How can a small helical protein hold on to a surface where greasy side chains lie among charged and polar ones? That is the problem posed by this site on bacterial dihydrofolate reductase, an enzyme of folate metabolism. Leucines, an isoleucine and a proline offer nonpolar surface, while nearby lysines and exposed backbone groups need water or a polar partner.

Target sequence: MIASVFAMSENRVIGKDNQLPWHLPADLKFFKNLTTGHPIIMGRKTFESIGKPLPHRTSIIITRQAGYSPPNCIVLHDVPGAIQEALTINPNVFIIGGAEVLQQALPFIDTMYLTLIHAHFEGDTFYPEIDPAQWQEVSRQNFEADEKNLYPYSFIKLQKSPGLH

Starting binder: MTEEEFEEELKKVLKMVPNIDPEVKEEIKKAMRKYFEQVKAGKMSDSGLLLNFFLEMDPVFFPNE

Predicted complex (target, then binder):
């Protein structure tokens, strides 16, 4: 399984100023449970936003910056190479961001783990429209806002539609 | 992130768990300040602070999960 995992707003915002414009602790826990024990692929800016390799995961960073070698990370130069390296580690691979890496991964992924925040946000970074002819929703869990999670949200799993490539 | 913005974020976090033991409240403050020092050093973003904090303090915020 080669999966993207990301959160977006109703207006498809996935970032503002190289960070998330919302606080959704339930999404962070979902992300932890999904990715623990697996390779995670990210761009340099996403890694620097996180600030360290996340525990119990293999961090793969995509950059062309020469000499970029943070400790306990694998550094590669492109998405196809990163996916190939990740597959040598585990059959389940996750692409976590940013927007450019997520978009470049689209031809290679078979699964999307999408957290949809049911609100509009101002942002500078967007996810492209998801074509419903190419992607089938296979599960959805809907949640109301609560004292910990200030916006309504859904965990949505999409799979590439059979016979459409 | 300024000290004022950090204190506002800390207030928001503590409002998520209004009935916690004072010892756990101090653990929350210490953990968030640890990551705030990384933000001040330019080594982490505000979103990175929250990600790392909630991953570390998961049992406090999601005790039945």
């Amino acid at each position: 399984m080669i999966a993207s995992v990301f959160a977006m707003s109703e207006n498809r915002v996935i970032g503002k100023d190289n960070q998330l414009p919302w606080h959704l602790p339930a999404d962070l826990k979902f992300f932890k449970n999904l990715t623990t024990g697996h390779p995670i692929i990210m761009g340099r800016k996403t890694f620097e936003s996180i600030g360290k390799p996340l525990p119990h995961r293999t961090s793969i960073i995509i950059t062309r910056q020469a000499g970029y070698s943070p400790p306990n990370c694998i550094v590669l130069h492109d998405v196809p190479g990163a996916i190939q390296e990740a597959l040598t580690i585990n059959p389940n691979v996750f692409i976590i961001g940013g927007a450019e890496v997520l978009q470049q991964a689209l031809p290679f992924i078979d699964t999307m783990y999408l957290t949809l925040i049911h609100a509009h946000f101002e942002g500078d970074t967007f996810y492209p429209e998801i074509d419903p002819a190419q992607w089938q929703e296979v599960s959805r869990q809907n949640f109301e806002a609560d004292e910990k999670n200030l916006y309504p949200y859904s965990f949505i799993k999409l799979q590439k539609s059979p016979g459409l490539h | 992130m300024t000290e004022e913005e950090f204190e506002e974020e800390l207030k928001k976090v503590l409002k998520m768990v209004p009935n916690i033991d004072p010892e756990v409240k101090e653990e929350i403050k210490k953990a968030m300040r640890k990551y705030f020092e990384q933000v001040k050093a330019g080594k982490m973003s505000d979103s990175g602070l929250l990600l790392n904090f909630f991953l570390e303090m998961d049992p406090v915020f999601f005790p039945n999960e």

All structures and binding effects here are computed rather than measured, and may be mistaken.

The starting binder lays its third helix across the site, with the preceding loop against target Ser49 and the tail near target Lys29. Each round is compared with the reference, the best design so far. Substitutions always refer to the binder.

Round 1. What does Glu65Leu do at the end of the tail?

Prediction: The substitution is damaging, and the starting design remains the reference. Glu65 rests against target Lys29, which leucine hardly reaches. Removing a negative charge beside a lysine probably costs more than is recovered by a new hydrogen bond between the binder's Leu55 backbone and target Lys32.

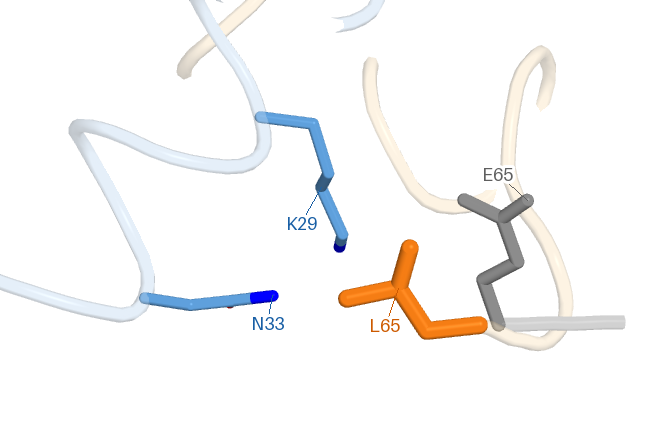
Glu65Leu near target Lys29 and Asn33, with the old side chain gray, the new one orange and target residues blue. Only one of the repeated predictions is pictured each time, with dashes for its possible hydrogen bonds; the text counts only contacts that most of the models share.

Round 2. How does the binder fare with Glu9Leu in the first helix and Gly48Ser, Leu50Val and Leu55Phe in the third?

Prediction: It comes out far behind, with no reliable binding position. In the reference, binder Leu50 lies on target His23 and Leu55 on target Lys32 and Leu54, while Glu9 and Gly48 only graze the surface. Reshaping both leucines could upset the helix's fit, but no single substitution can be blamed.

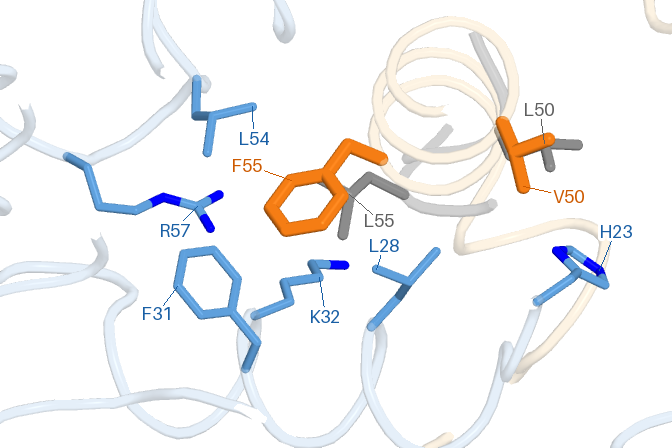
Leu55Phe and Leu50Val with target His23, Leu28, Phe31, Lys32 and Leu54.

Round 3. What follows from Ser45Leu, in the loop before the third helix?

Prediction: The effect is strongly negative, and the binder no longer docks convincingly. Ser45 sits against target Ser49 and hydrogen-bonds to it, partly backbone to backbone. Such pairing needs the chains close together, so leucine's bulk probably forces them apart.

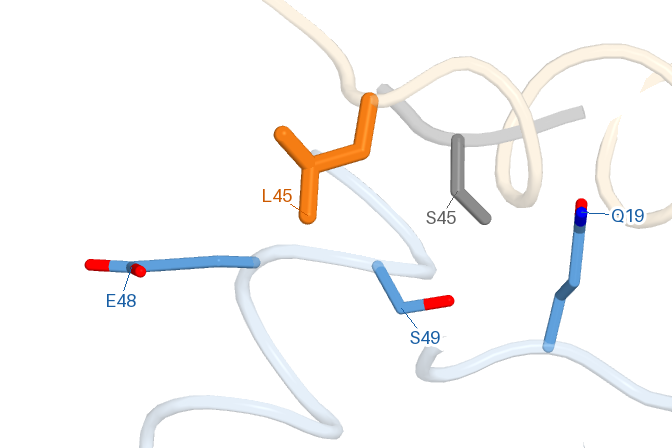
Ser45Leu beside target Gln19, Glu48 and Ser49.

Round 4. What happens with Lys43Phe in that loop and Phe62Tyr in the tail?

Prediction: The pair is advantageous and becomes the reference. Position 43 skims target Glu48 and Gly51 with either side chain. Phe62 lies on target Pro25 and Lys29, whereas Tyr62 lies on Lys29 and Lys148 and hydrogen-bonds to Asn149. A ring with a polar tip suits this mixed patch and is the likelier source of the gain, though this round cannot separate the two.

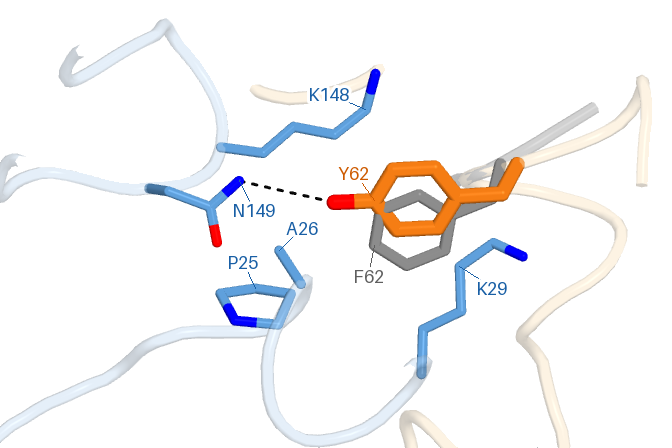
Phe62Tyr among target Pro25, Lys29, Lys148 and Asn149.

Round 5. How do Lys15Glu in the first helix and Asp46Asn at the start of the third affect the design?

Prediction: They are tolerated, leaving the reference in place. Lys15 only brushes target Glu147, and glutamate makes no lasting contact. Asn46 leans on target Gln19 as aspartate does, which suggests that this contact needs no charge.

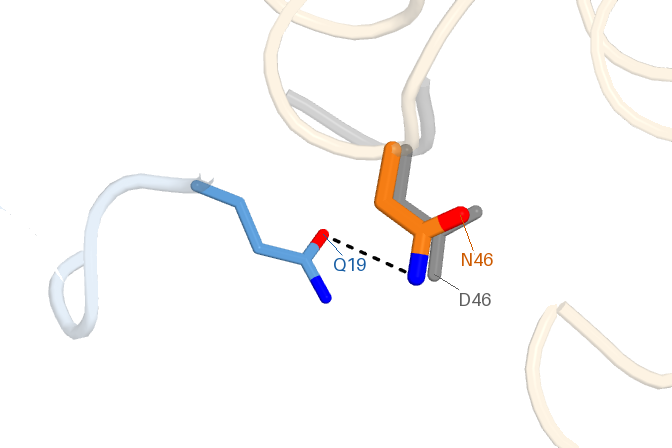
Asp46Asn next to target Gln19.

Round 6. What is the effect of combining Glu9Thr, Leu51Arg, Asp58Ala and Tyr62Arg?

Prediction: The combination is severely damaging and yields no dependable complex. In the reference, binder Leu51 covers target Ile50 and Leu54, Asp58 forms a salt bridge with target Lys32, and Tyr62 bonds to target Asn149. Adding arginines and removing acids plausibly suits this greasy, lysine-rich surface poorly, although the individual costs are unknown.

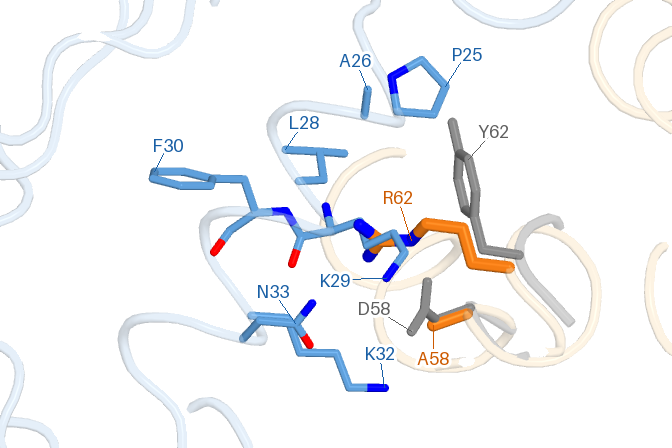
Tyr62Arg and Asp58Ala, laid onto the earlier design's pose, near target Pro25, Leu28, Lys29 and Lys32.

Round 7. What does Glu9Asp do in the first helix?

Prediction: This variant comes out behind. Glu9 just reaches target His23, and aspartate, one carbon shorter, loses steady contact. The charge is unchanged, so reach may matter, as may aspartate's lower preference for helices.

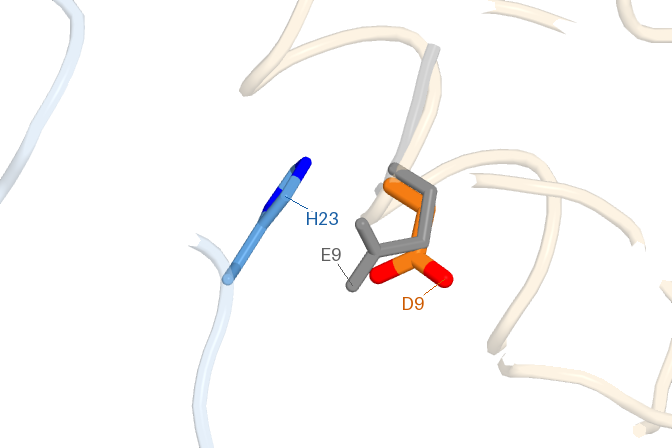
Glu9Asp and target His23.

Round 8. How does the design respond to Ser45Ala, Leu55Phe, Phe61Arg and Glu65Tyr?

Prediction: The effect is heavily negative, with no trustworthy placement on the target. The original residues span the interface: Ser45 bonds to target Ser49, Leu55 lies on target Lys32 and Leu54, Phe61 rests on target Lys148, and Glu65 pairs with target Lys29. Putting arginine beside one lysine and removing the acid from another may contribute, but neither is tested alone here.

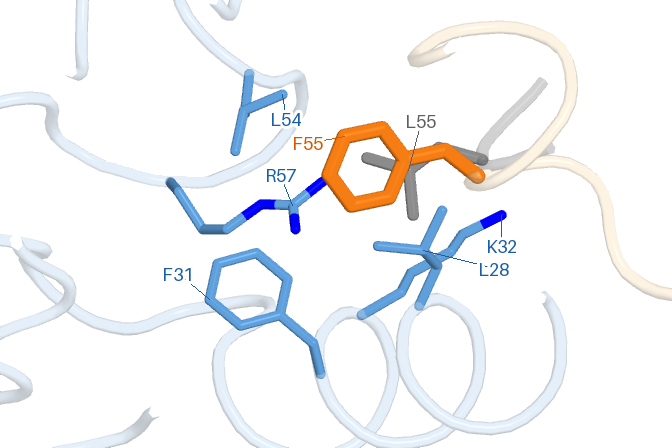
Leu55Phe amid target Leu28, Phe31, Lys32, Leu54 and Arg57.

Round 9. What comes of Met44Asn in the loop and Asn52Trp in the third helix?

Prediction: The design falls far behind and finds no settled position. Met44 covers target Ile50 and Gly51, while binder Asn52 hydrogen-bonds to the backbone of target Ile50 and lies against target Lys52. A greasy residue becomes polar and a small polar one becomes bulky, and either mismatch could explain the loss.

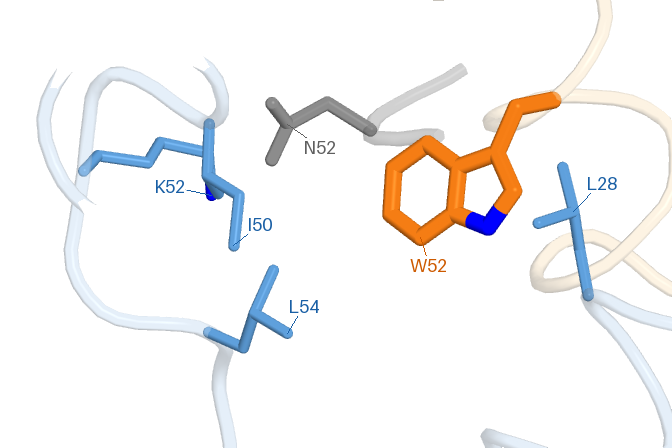
Asn52Trp, laid onto the earlier design's pose, with target Leu28, Ile50, Lys52 and Leu54.

Round 10. What does Leu50Phe do in the third helix?

Prediction: The substitution is advantageous, and Phe50 is carried forward. Both side chains lie against target His23, so the gain involves no new partner. A flat aromatic ring probably meets the histidine ring more fully than a branched leucine can.

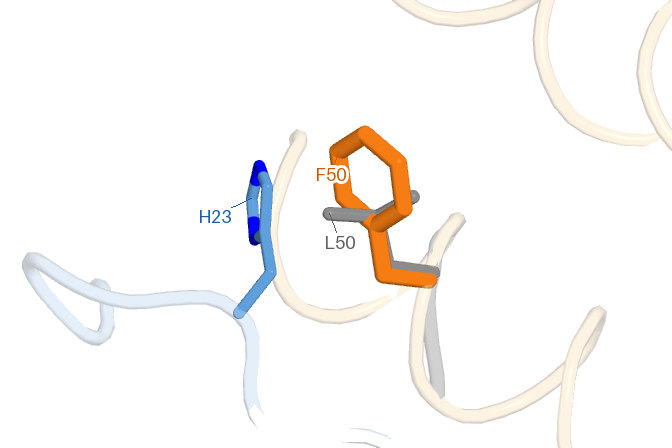
Leu50Phe against target His23.

Round 11. How do Phe43Gln, Phe54Tyr, Leu55Gly and Phe61Ile perform together?

Prediction: They are strongly damaging. Gln43 stays peripheral, and Tyr54 adds target His23 to its neighbours Pro25 and Leu28. Gly55, however, keeps only a backbone bond to target Lys32, giving up the packing on Lys32 and Leu54, and Ile61 leaves target Lys148. Binder Met16 and Tyr62 also lose target Pro25, and the bond to Asn149 goes. Lost packing and a more flexible helix are plausible causes.

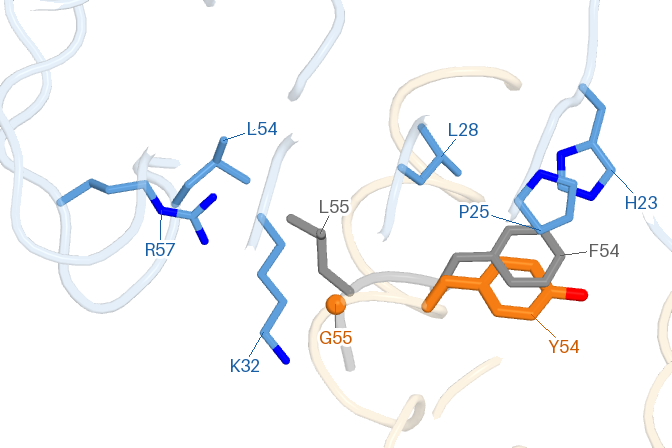
Phe54Tyr and Leu55Gly with target His23, Pro25, Leu28, Lys32 and Leu54.

Round 12. What results from placing threonine in both the third helix and the tail, as Ser47Thr and Tyr62Thr?

Prediction: The variant comes out well behind. Thr47 keeps serine's bond to the backbone of target Leu20 but loses the backbone bond to Gln19. Thr62 holds only target Lys29, giving up Pro25, Lys148 and Asn149, and binder Phe61 and Glu65 lose their packing too. A hydroxyl on so short a side chain seems unable to replace tyrosine, though Thr47 may share the cost.

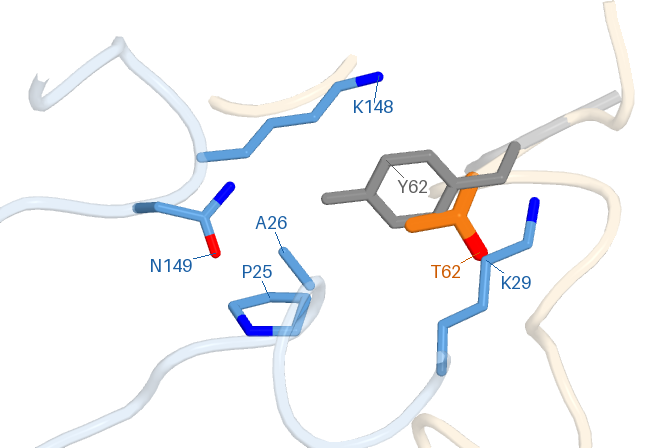
Tyr62Thr with target Pro25, Lys29, Lys148 and Asn149.

Round 13. What is the outcome of Glu9Ser, Phe50Arg, Leu55Phe and Glu65His?

Prediction: The effect is negative. Ser9 falls short of target His23, although Arg50 still lies against it, and His65 trades the salt bridge with target Lys29 for a backbone bond. Phe55 extends to target Phe31, Pro55 and Arg57, but binder Met16 and Phe54 leave target Pro25, and Phe61 leaves Lys148. The larger ring can evidently be accommodated, perhaps by shifting the helix, yet its added contacts do not rescue this combination.

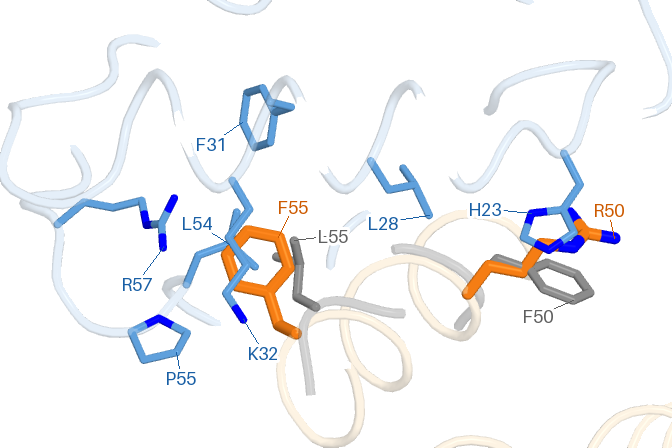
Leu55Phe and Phe50Arg with target His23, Phe31, Lys32, Leu54, Pro55 and Arg57.

Round 14. How does the binder handle Ile20Val, Phe54Tyr, Asp58Pro and Tyr62Phe?

Prediction: The set is very damaging. Binder position 20 is away from the interface, and Tyr54 gains a hydrogen bond to target His23. Pro58 loses the salt bridge with target Lys32, Phe62 retains only target Lys29, and the Glu65 salt bridge disappears. Proline may distort the end of the helix just as the tail loses its tyrosine hydroxyl.

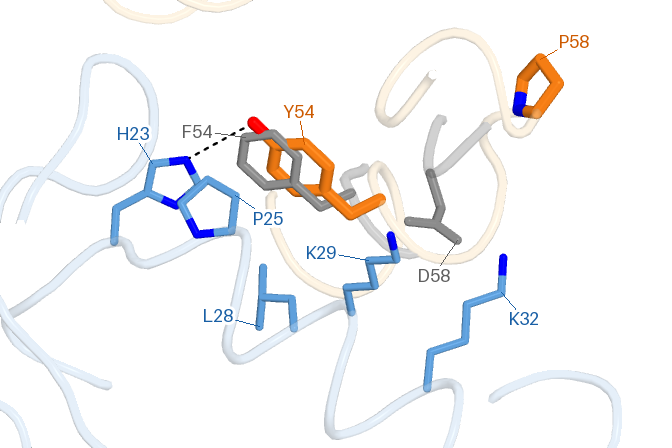
Phe54Tyr and Asp58Pro near target His23, Pro25, Leu28, Lys29 and Lys32.

Round 15. What do Ala31Lys, Ser45Gly, Leu51Ile and Asp58Thr do together?

Prediction: They come out ahead, and all four enter the reference. Binder position 31, in the second helix, has no steady target contact. Gly45 keeps only the backbone pairing with target Ser49, but binder Gly48 now pairs with that residue too. Ile51 moves from target Ile50 and Leu54 to Leu28, and Thr58 exchanges the Lys32 salt bridge for packing on Lys29. New hydrogen bonds join Ser47 to target Gln19 and Glu9 to target His23. The binder may be settling more snugly, but the credit cannot be divided. In this setting, both the Ser45 hydroxyl and the Asp58 charge are dispensable.

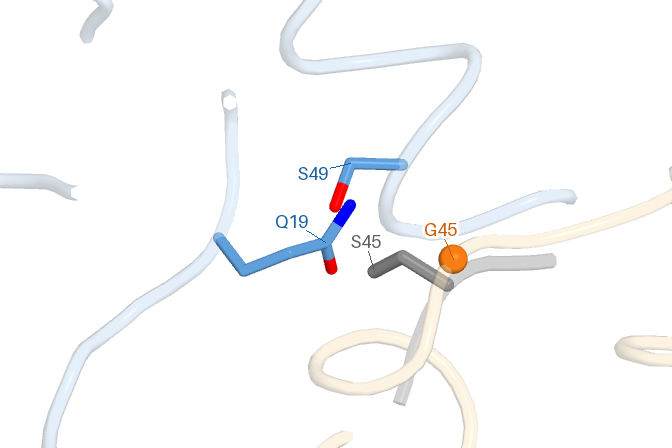
Ser45Gly beside target Gln19 and Ser49.

Round 16. What happens when Phe43Lys restores the original loop residue?

Prediction: The substitution is tolerated, and the reference keeps Phe43. Either residue only skirts target Glu48 and Gly51. This indifference supports the inference that Tyr62 supplied the gain in round 4.

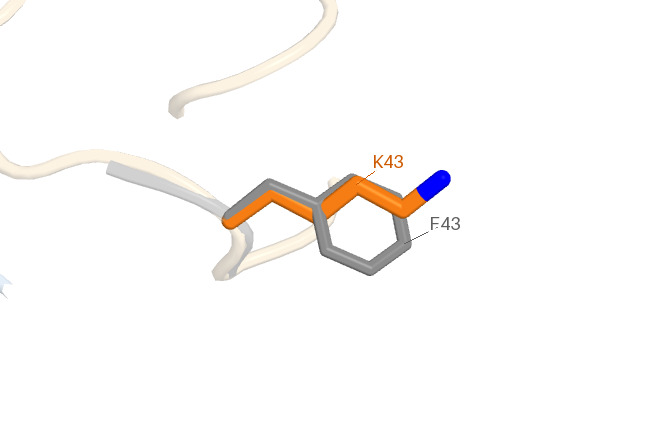
Phe43Lys, with no target residue close enough to be drawn.

Round 17. What does Glu9Gln do in the first helix?

Prediction: The effect is about neutral, so Glu9 stays. Glutamate now lies against target His23 and hydrogen-bonds to it, whereas glutamine merely grazes it. The contacts do not explain why this costs so little. Set beside Glu9Asp, the result suggests that length or helix preference counts for more than charge.

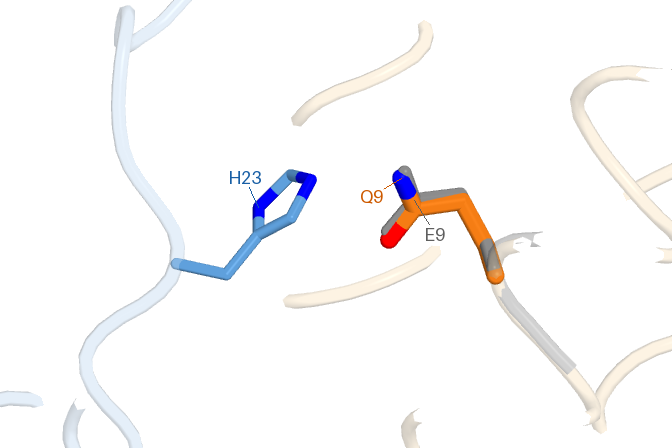
Glu9Gln near target His23.

Round 18. How does Tyr62Arg fare on its own?

Prediction: It is severely damaging. Tyr62 lies on target Pro25, Lys29 and Lys148 and hydrogen-bonds to Asn149 and the Ala26 backbone. Arginine makes a backbone bond to Lys148 but brings positive charge close to Lys29. Binder Glu65 loses its salt bridge, and Met16 leaves target Pro25. Repulsion and the missing ring probably both loosen the tail.

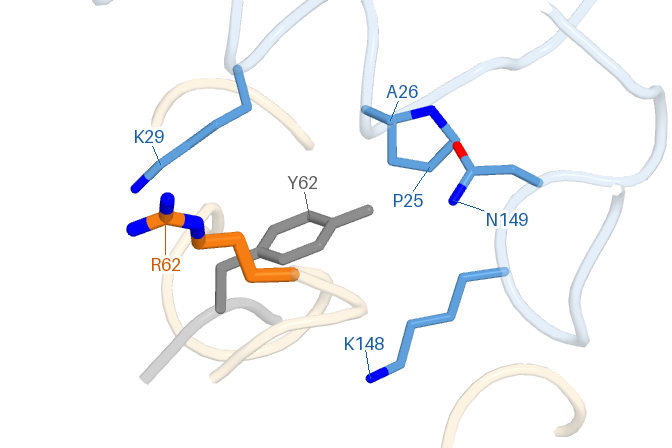
Tyr62Arg among target Pro25, Ala26, Lys29, Lys148 and Asn149.

The best design overall is the reference from round 15, which carries Ala31Lys, Lys43Phe, Ser45Gly, Leu50Phe, Leu51Ile, Asp58Thr and Phe62Tyr. It comes out far ahead of the start in the prediction, with a confidently modelled interface.

Final binder: MTEEEFEEELKKVLKMVPNIDPEVKEEIKKKMRKYFEQVKAGFMGDSGLFINFFLEMTPVFYPNE

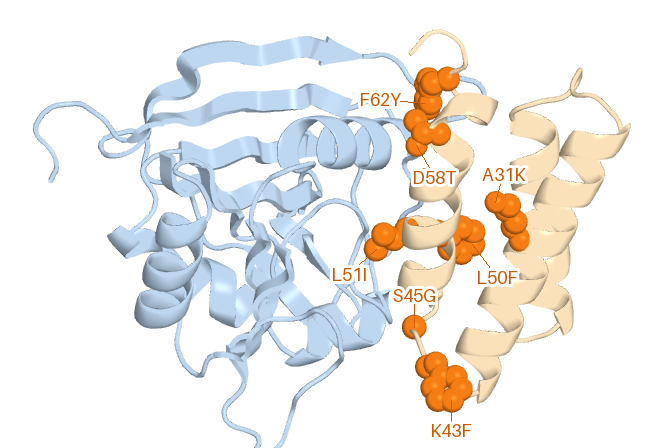
The final complex, with the target pale blue, the binder pale orange and side chains that differ from the start as orange spheres.

What, then, does this target want? The predictions favor a nonpolar face on the binder's third helix: an aromatic ring at 50 against target His23, and Ile51, Phe54 and Leu55 around target Leu28. Just before it, they favor small residues at 45, 47 and 48, allowing hydrogen bonds to target Ser49, Gln19 and Leu20, while Asn52 bonds to the backbone of target Ile50. Toward the tail, they favor Phe61 on target Lys148, tyrosine at 62 spanning Pro25 to Asn149, and an acid at 65 beside Lys29. Binder position 9 appears to suit a long polar side chain, and 43 accepts either lysine or phenylalanine.

The clearest things to avoid, each predicted to be damaging alone, are leucine at 45 or 65, arginine at 62 and aspartate at 9. Arginine at 51, tryptophan at 52, glycine at 55 and proline at 58 are also suspect, although they appear only alongside other substitutions.